The target is a YqcC family protein from Anaerobiospirillum.

Target sequence: MSKHHQHKKQHDRKAIAEHLQQLEDELHALELWGGSAKRPSDQVLAQLSPMGINEIEFHEWLEYVLVERFRELLEQELPLPDYMLVHTYAQEVYRGEWGKYRKLIGILQELDKLISIREAEQK

Starting minibinder sequence: MDPENMTPEELKKELKRLEKRMKDIEKEIKKLKASGGDNEREIMNLFFAYIYYAALYLRVLRLYKKFQ

Backbone model:
């Protein structure tokens, strides 16, 4: 009996890991990377909502939420989400300062592309 | 519709729509966290859906403020 067949595009996990490192490196270059010493407690991070993104700075959200979570998923070989669109939020947050944040926004744009692999399965 | 082509009244209505969408997503995330199930992928997809609407909200708000 032949298997009837989901065919899904797969994530380029190596490229994703590389761009997460580029994101960390750029946050260091901008002097925005806080490291473990400045990490909010697990209780604070667990209480964050999408509305609570204002409770920490966007660069802290990138470091302690986005990068950490994706690295955990990669290390544990767990499924990644198949849609992400964070660079548009970054464009709005840093409007007026795109020269300074251009590289950061570009890295996020590439991560958005690498994560967003949804296939049109229905018909 | 492209927010760049909306009237101020349409922009104001869109802000309310986006705010409601974000609130509904937040409620669903809280519900999934409280259920105790293995919902991490669904929660993560909802989290990025929230960020998408938040970015659009900021854009629409900027355009609406131009009429004030």
């Amino acid at each position: 009996m032949s298997k009837h067949h989901q065919h899904k595009k797969q994530h380029d996990r190596k490229a994703i890991a590389e761009h997460l490192q580029q994101l960390e490196d750029e946050l260091h270059a901008l002097e925005l990377w806080g490291g473990s010493a400045k990490r909010p407690s697990d209780q604070v991070l667990a209480q964050l909502s999408p509305m609570g993104i204002n409770e920490i700075e966007f660069h802290e959200w990138l470091e302690y939420v986005l990068v950490e979570r994706f690295r955990e998923l990669l290390e544990q070989e767990l499924p990644l989400p198949d849609y992400m669109l964070v660079h548009t939020y970054a464009q709005e947050v840093y409007r007026g300062e795109w020269g300074k944040y251009r590289k950061l926004i570009g890295i996020l744009q590439e991560l958005d592309k690498l994560i967003s692999i949804r296939e049109a399965e229905q018909k | 519709m492209d927010p760049e082509n909306m009237t101020p009244e349409e922009l104001k209505k869109e802000l309310k729509r986006l705010e409601k969408r974000m609130k509904d997503i937040e409620k669903e995330i809280k519900k999934l966290k409280a259920s105790g199930g293995d919902n991490e992928r669904e929660i993560m997809n909802l989290f990025f859906a929230y960020i998408y609407y938040a970015a659009l909200y900021l854009r629409v708000l900027r355009l609406y403020k131009k009429f004030q």

All structures and binding outcomes here are computed predictions, not measurements.

## Design 1: R41H and F47I

In the binder's second helix, R41 rests on target P79 and hydrogen-bonds to the L80 backbone, while F47 lies against target P50 and W61. Swapping them for histidine and isoleucine is predicted to improve binding, and both swaps are kept. The new side chains only graze these partners, with H41 also brushing target P81, so the contacts do not explain the gain.

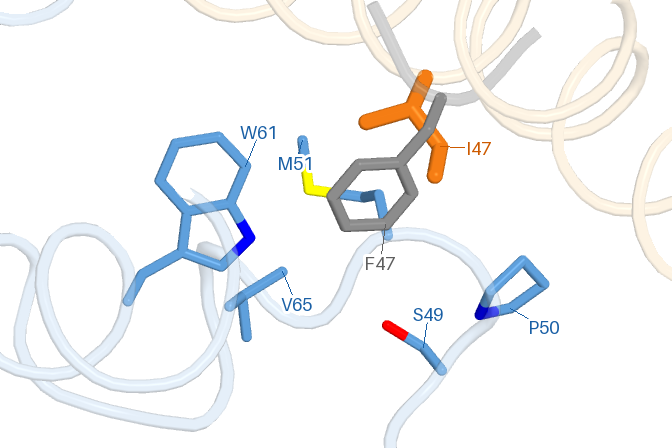
F47I beside target P50, M51 and W61, with the old side chain gray, the new one orange and target residues blue. Only one of the repeated predictions is pictured each time, with dashes for its possible hydrogen bonds; the text follows the consensus of the predictions, so the two can differ.

## Design 2: I47K

Lysine replaces I47, which lightly touches target P50 and W61. This design ranks far lower than the best design so far. K47 finds no stable partner, and binder M44 and I51 lose contact with target F70 and Y89, respectively. A charge is probably costly beside this nonpolar patch.

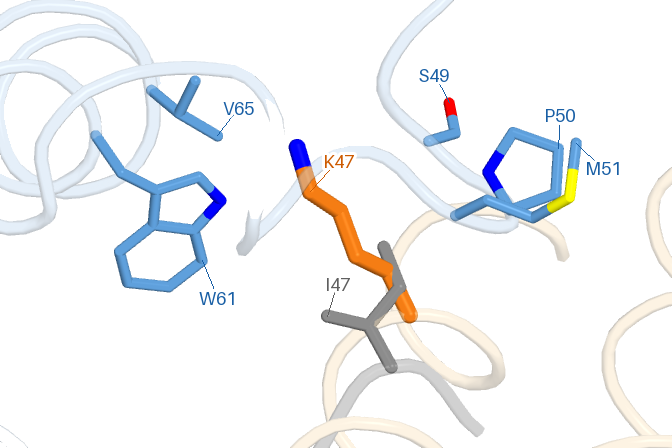
I47K near target P50, M51 and W61.

## Design 3: N45Q and R59Y

Binder N45 grazes target P81 and D82, and R59 just reaches target E92. Together, the swaps are predicted to impair binding. Q45 settles against P81 and hydrogen-bonds to D82, while Y59 stays at the fringe of E92, leaving no evident reason for the loss.

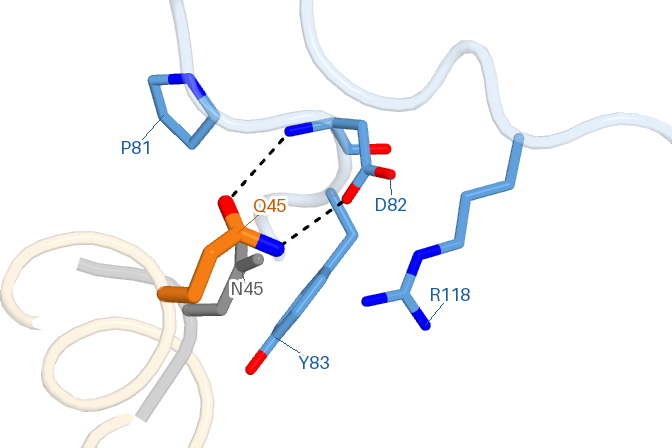
N45Q beside target P81, D82 and Y83.

## Design 4: K30I and I47V

K30, in the binder's first helix, has no lasting target contact, and I47 skims target P50 and W61. Predicted binding is about unchanged, and neither swap is kept. I30 also lacks a partner, while V47 meets target M51. A smaller branched hydrophobe seems tolerable at position 47.

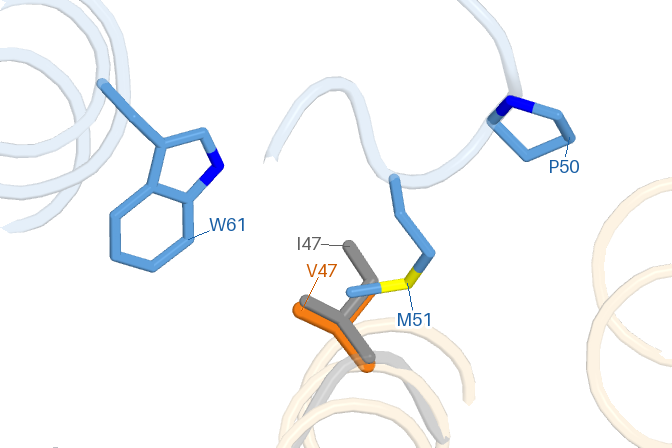
I47V near target P50, M51 and W61.

## Design 5: I51E and R62E

Binder I51 nestles among target M51, I53, W61, V86 and Y89. Binder R62 forms a salt bridge with target E92 and lies against the like-charged R95. With glutamate at both positions, the design ranks far lower and cannot be placed reliably on the target. Burying a charge at position 51 is a plausible cause, though R62E may contribute.

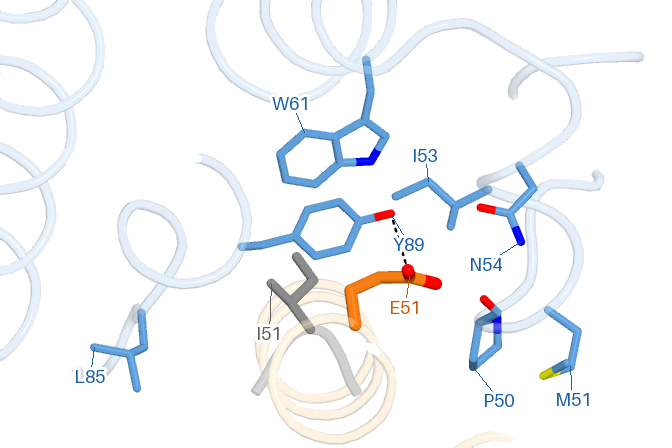
I51E among target M51, I53, W61 and Y89.

## Design 6: A54K

Binder A54 sets its methyl group against target Y89. Lysine here is predicted to improve binding and joins the best design so far. K54 keeps that contact and hydrogen-bonds to target N54, while binder N45 gains contacts with target P81, D82 and Y83. The benefit may come from this wider adjustment rather than the lysine's own bond.

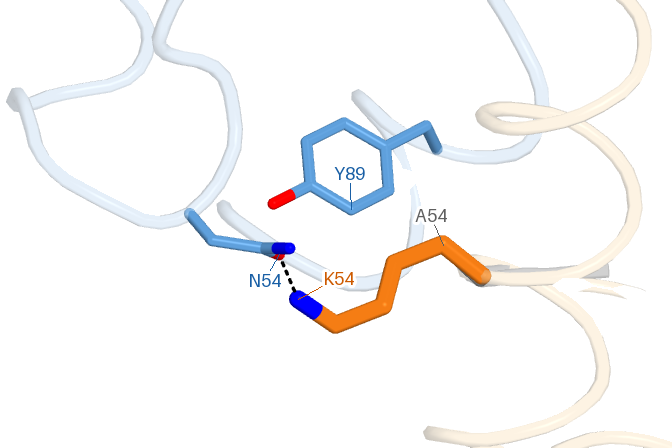
A54K beside target N54 and Y89.

## Design 7: F48Y and A55G

Binder F48 sits among target L66, F70, P81, Y83, M84 and V86, and A55 fits against target T88 and Y89. The double swap ranks lower. Y48 trades L66 and Y83 for target W61, and G55 makes only glancing contact. The hydroxyl may suit the greasy pocket poorly, and glycine may loosen the helix.

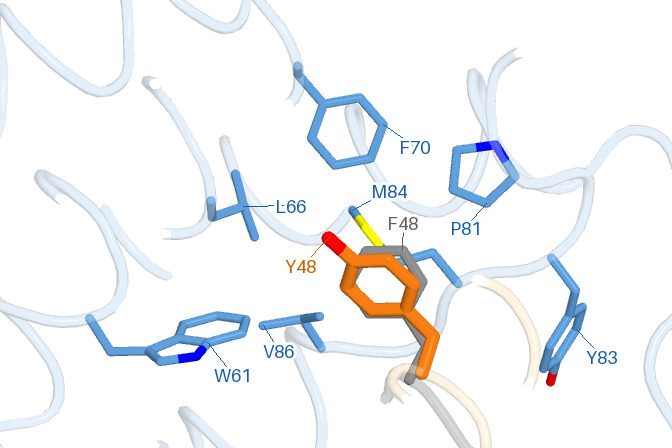
F48Y among target W61, L66, F70, M84 and V86.

## Design 8: K54L

Leucine replaces K54, which bonds to target N54 and leans on Y89. The swap is predicted to impair binding. L54 keeps only the Y89 contact, and binder Y50 parts from target I53 and N54. Nonpolar bulk may be a poor neighbor for the target's asparagine.

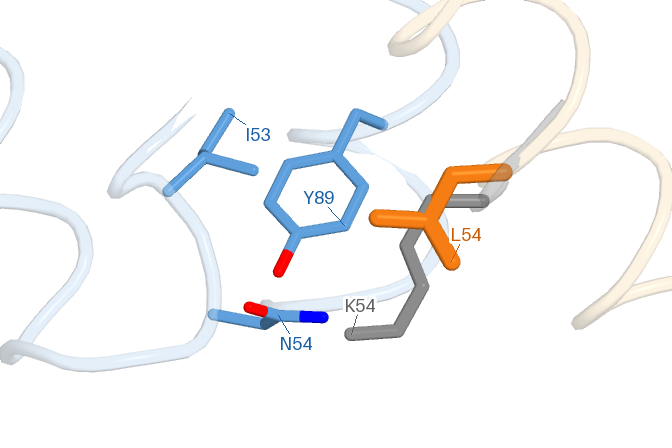
K54L near target I53, N54 and Y89.

## Design 9: H41N and K54E

Binder H41 lies along the target loop from P79 to P81, while K54 touches target N54 and Y89. These swaps are predicted to impair binding greatly. N41 still contacts the loop and E54 keeps both partners, but binder M44 and N45 lose some contacts. The charge reversal may be unfavorable, although its effect cannot be separated from that of H41N.

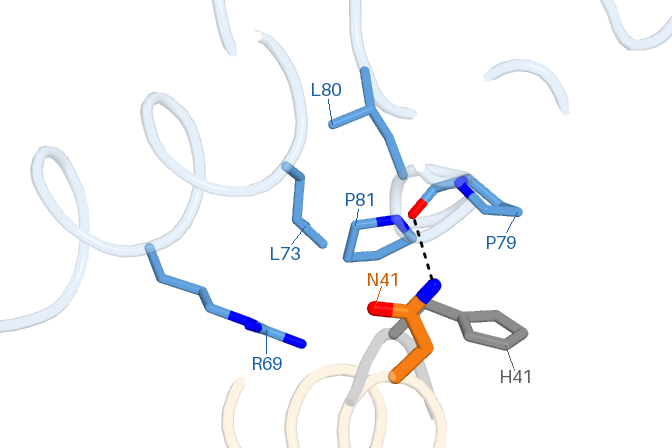
H41N beside target P79, L80 and P81.

## Design 10: K33E and Y52K

Binder K33 grazes target A46, L48 and M51, and Y52 rests on target L85. The pair of swaps ranks higher, and both are carried forward. E33 just brushes M51, K52 retains L85, and binder E40 shifts its packing from target R69 to L73. These modest changes do not clearly explain the gain.

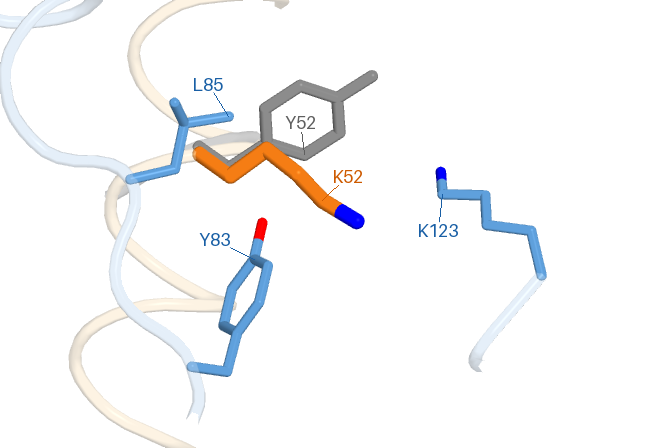
Y52K near target Y83 and L85.

## Design 11: I47V and A55H

Binder I47 now lies against target M51, and A55 against target T88 and Y89. Valine and histidine in their place rank lower. V47 keeps M51, while H55 keeps both partners and adds target E92. Since valine appears tolerated in design 4, crowding by histidine is the likelier cause.

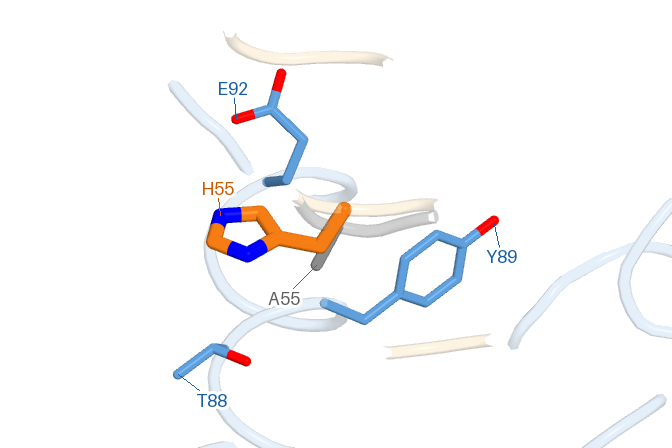
A55H beside target T88, Y89 and E92.

## Design 12: F48W and L58R

Binder F48 fills the pocket around target F70 and M84, and L58 touches target Y89 and E92. Swapping both is predicted to impair binding severely. W48 reaches target W61 but leaves P81, R58 loses Y89, and binder N45 loses contacts with target P81 and D82. An oversized ring, the lost leucine packing or both could be responsible.

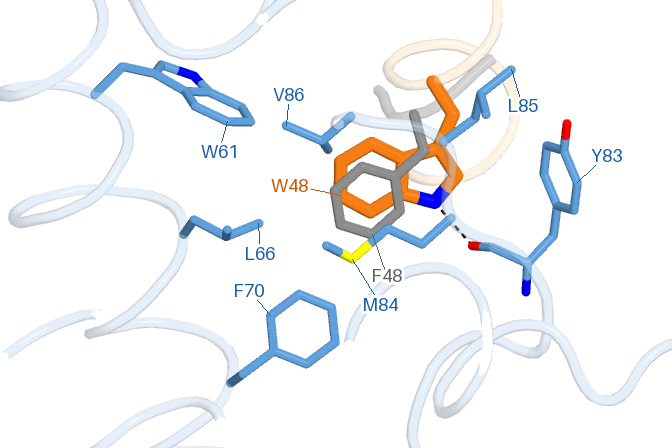
F48W among target W61, L66, F70, Y83 and M84.

## Design 13: D2P

D2 lies in a loop at the binder's start, with no steady target partner. Proline leaves the ranking about level and is not adopted. It makes no lasting contact either, probably because the position is remote from the interface.

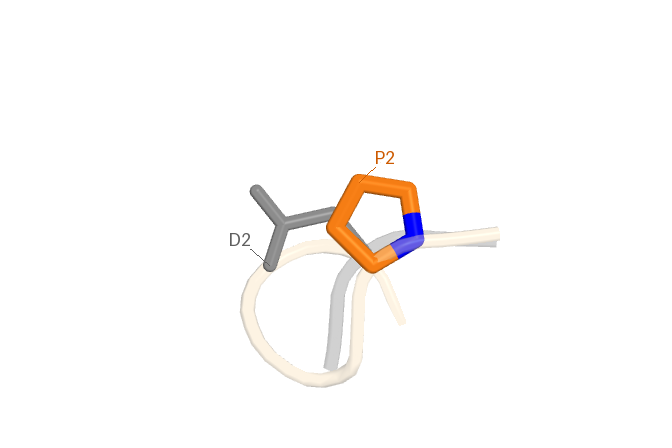
D2P, with no target residue close enough to draw.

## Design 14: A55Q and L58H

Binder A55 and L58 share target Y89 and also touch T88 and E92, respectively. The resulting design ranks lower. Q55 adds hydrogen bonds to T88, but H58 has no stable contact. The new polar bonds may not repay the lost hydrophobic packing.

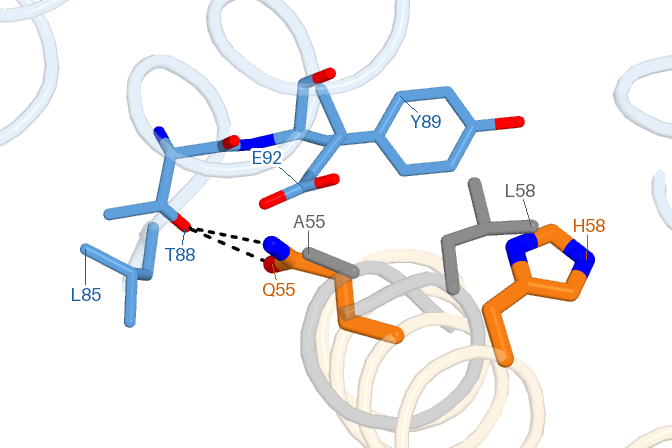
A55Q and L58H near target T88, Y89 and E92.

## Design 15: K54A

Binder K54, in contact with target N54 and Y89, returns to alanine. Predicted binding hardly changes, and lysine stays. A54 keeps Y89 but loses the N54 bond, and binder Y50 loses the same contacts as in design 8. Those interactions therefore seem dispensable here, and lysine's earlier advantage may depend on the surrounding sequence.

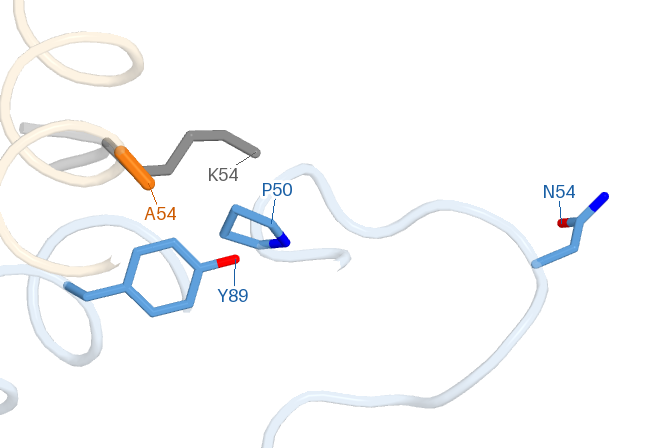
K54A near target P50, N54 and Y89.

## Design 16: M44Q and A49L

Binder M44 lies across target R69, F70 and P81, while A49 grazes target Y83. The combination is predicted to impair binding. Q44 retains only P81, L49 finds no steady partner, and binder H41 slips from target L80 and P81. Losing methionine's nonpolar packing is a likely reason, though neither swap is tested alone.

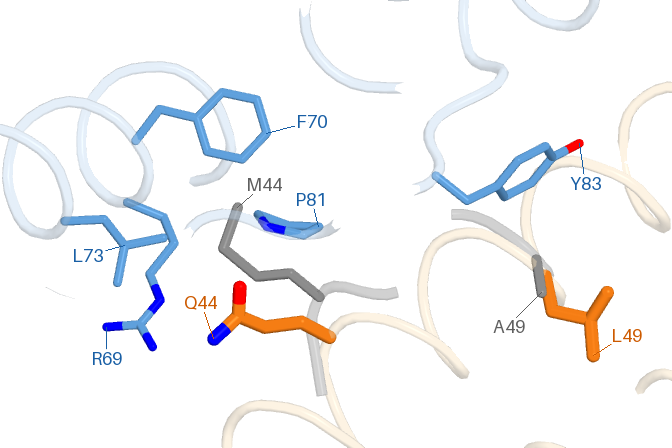
M44Q and A49L near target R69, F70, P81 and Y83.

## Design 17: K54F

Phenylalanine takes the place of K54 beside target N54 and Y89. It ranks lower than the best design so far. F54 touches both residues but makes no hydrogen bond, and binder E40 and Y50 lose contacts. As with leucine, nonpolar bulk at a partly polar site seems a better explanation than the missing bond, which alanine also lacks.

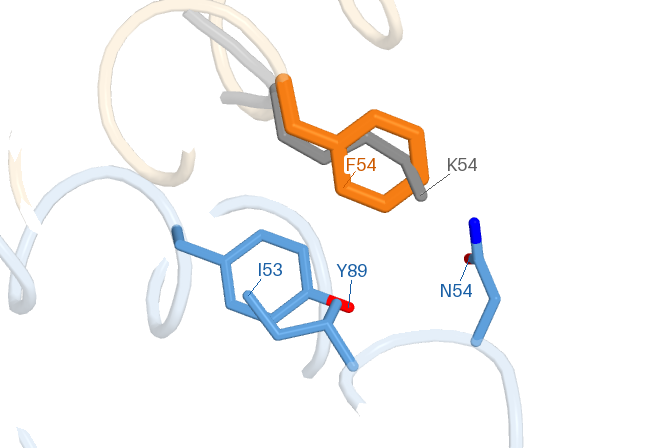
K54F beside target I53, N54 and Y89.

## The final design

Design 10 is the best overall. It carries K33E, R41H, F47I, Y52K and A54K, ranks far higher than the start and has a confidently predicted interface.

Final sequence: MDPENMTPEELKKELKRLEKRMKDIEKEIKKLEASGGDNEHEIMNLIFAYIKYKALYLRVLRLYKKFQ

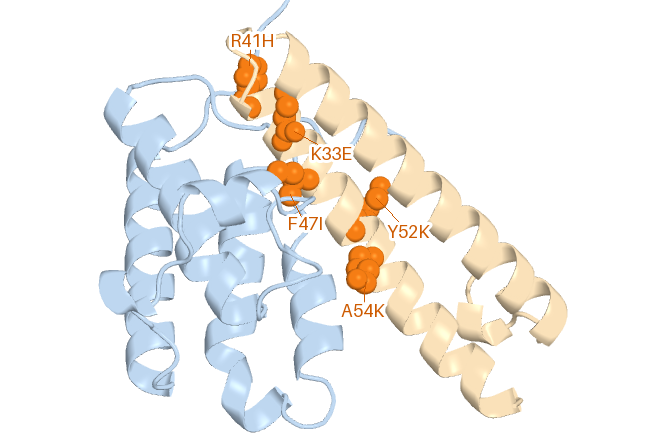
The final complex, with the target pale blue, the binder pale orange and side chains that differ from the start as orange spheres.

## What this target wants

The predictions favor an interface carried by the binder's second helix, with a nonpolar center. M44 and F48 cover the patch around target F70 and P81, isoleucine or valine at 47 meets target M51, and I51 lies against target I53, W61 and Y89. A small A55 and a hydrophobic L58 extend the packing over Y89. Several of these preferences are inferred from paired swaps.

Around this center, the favored design uses more polar side chains. H41 and N45 engage the target loop from P79 to Y83, K52 lies on target L85, and Y50 bonds to target N54. E40 and R62 form salt bridges with target R69 and E92, respectively. Binder position 54 accepts lysine or alanine.

The predictions argue against lysine at 47 and bulky hydrophobes at 54. Less certainly, they disfavor glutamate at 51 or 54, polar replacements at 44 or 58, larger rings at 48, and glycine or larger residues at 55. They favor preserving the nonpolar fit over adding hydrogen bonds at its expense.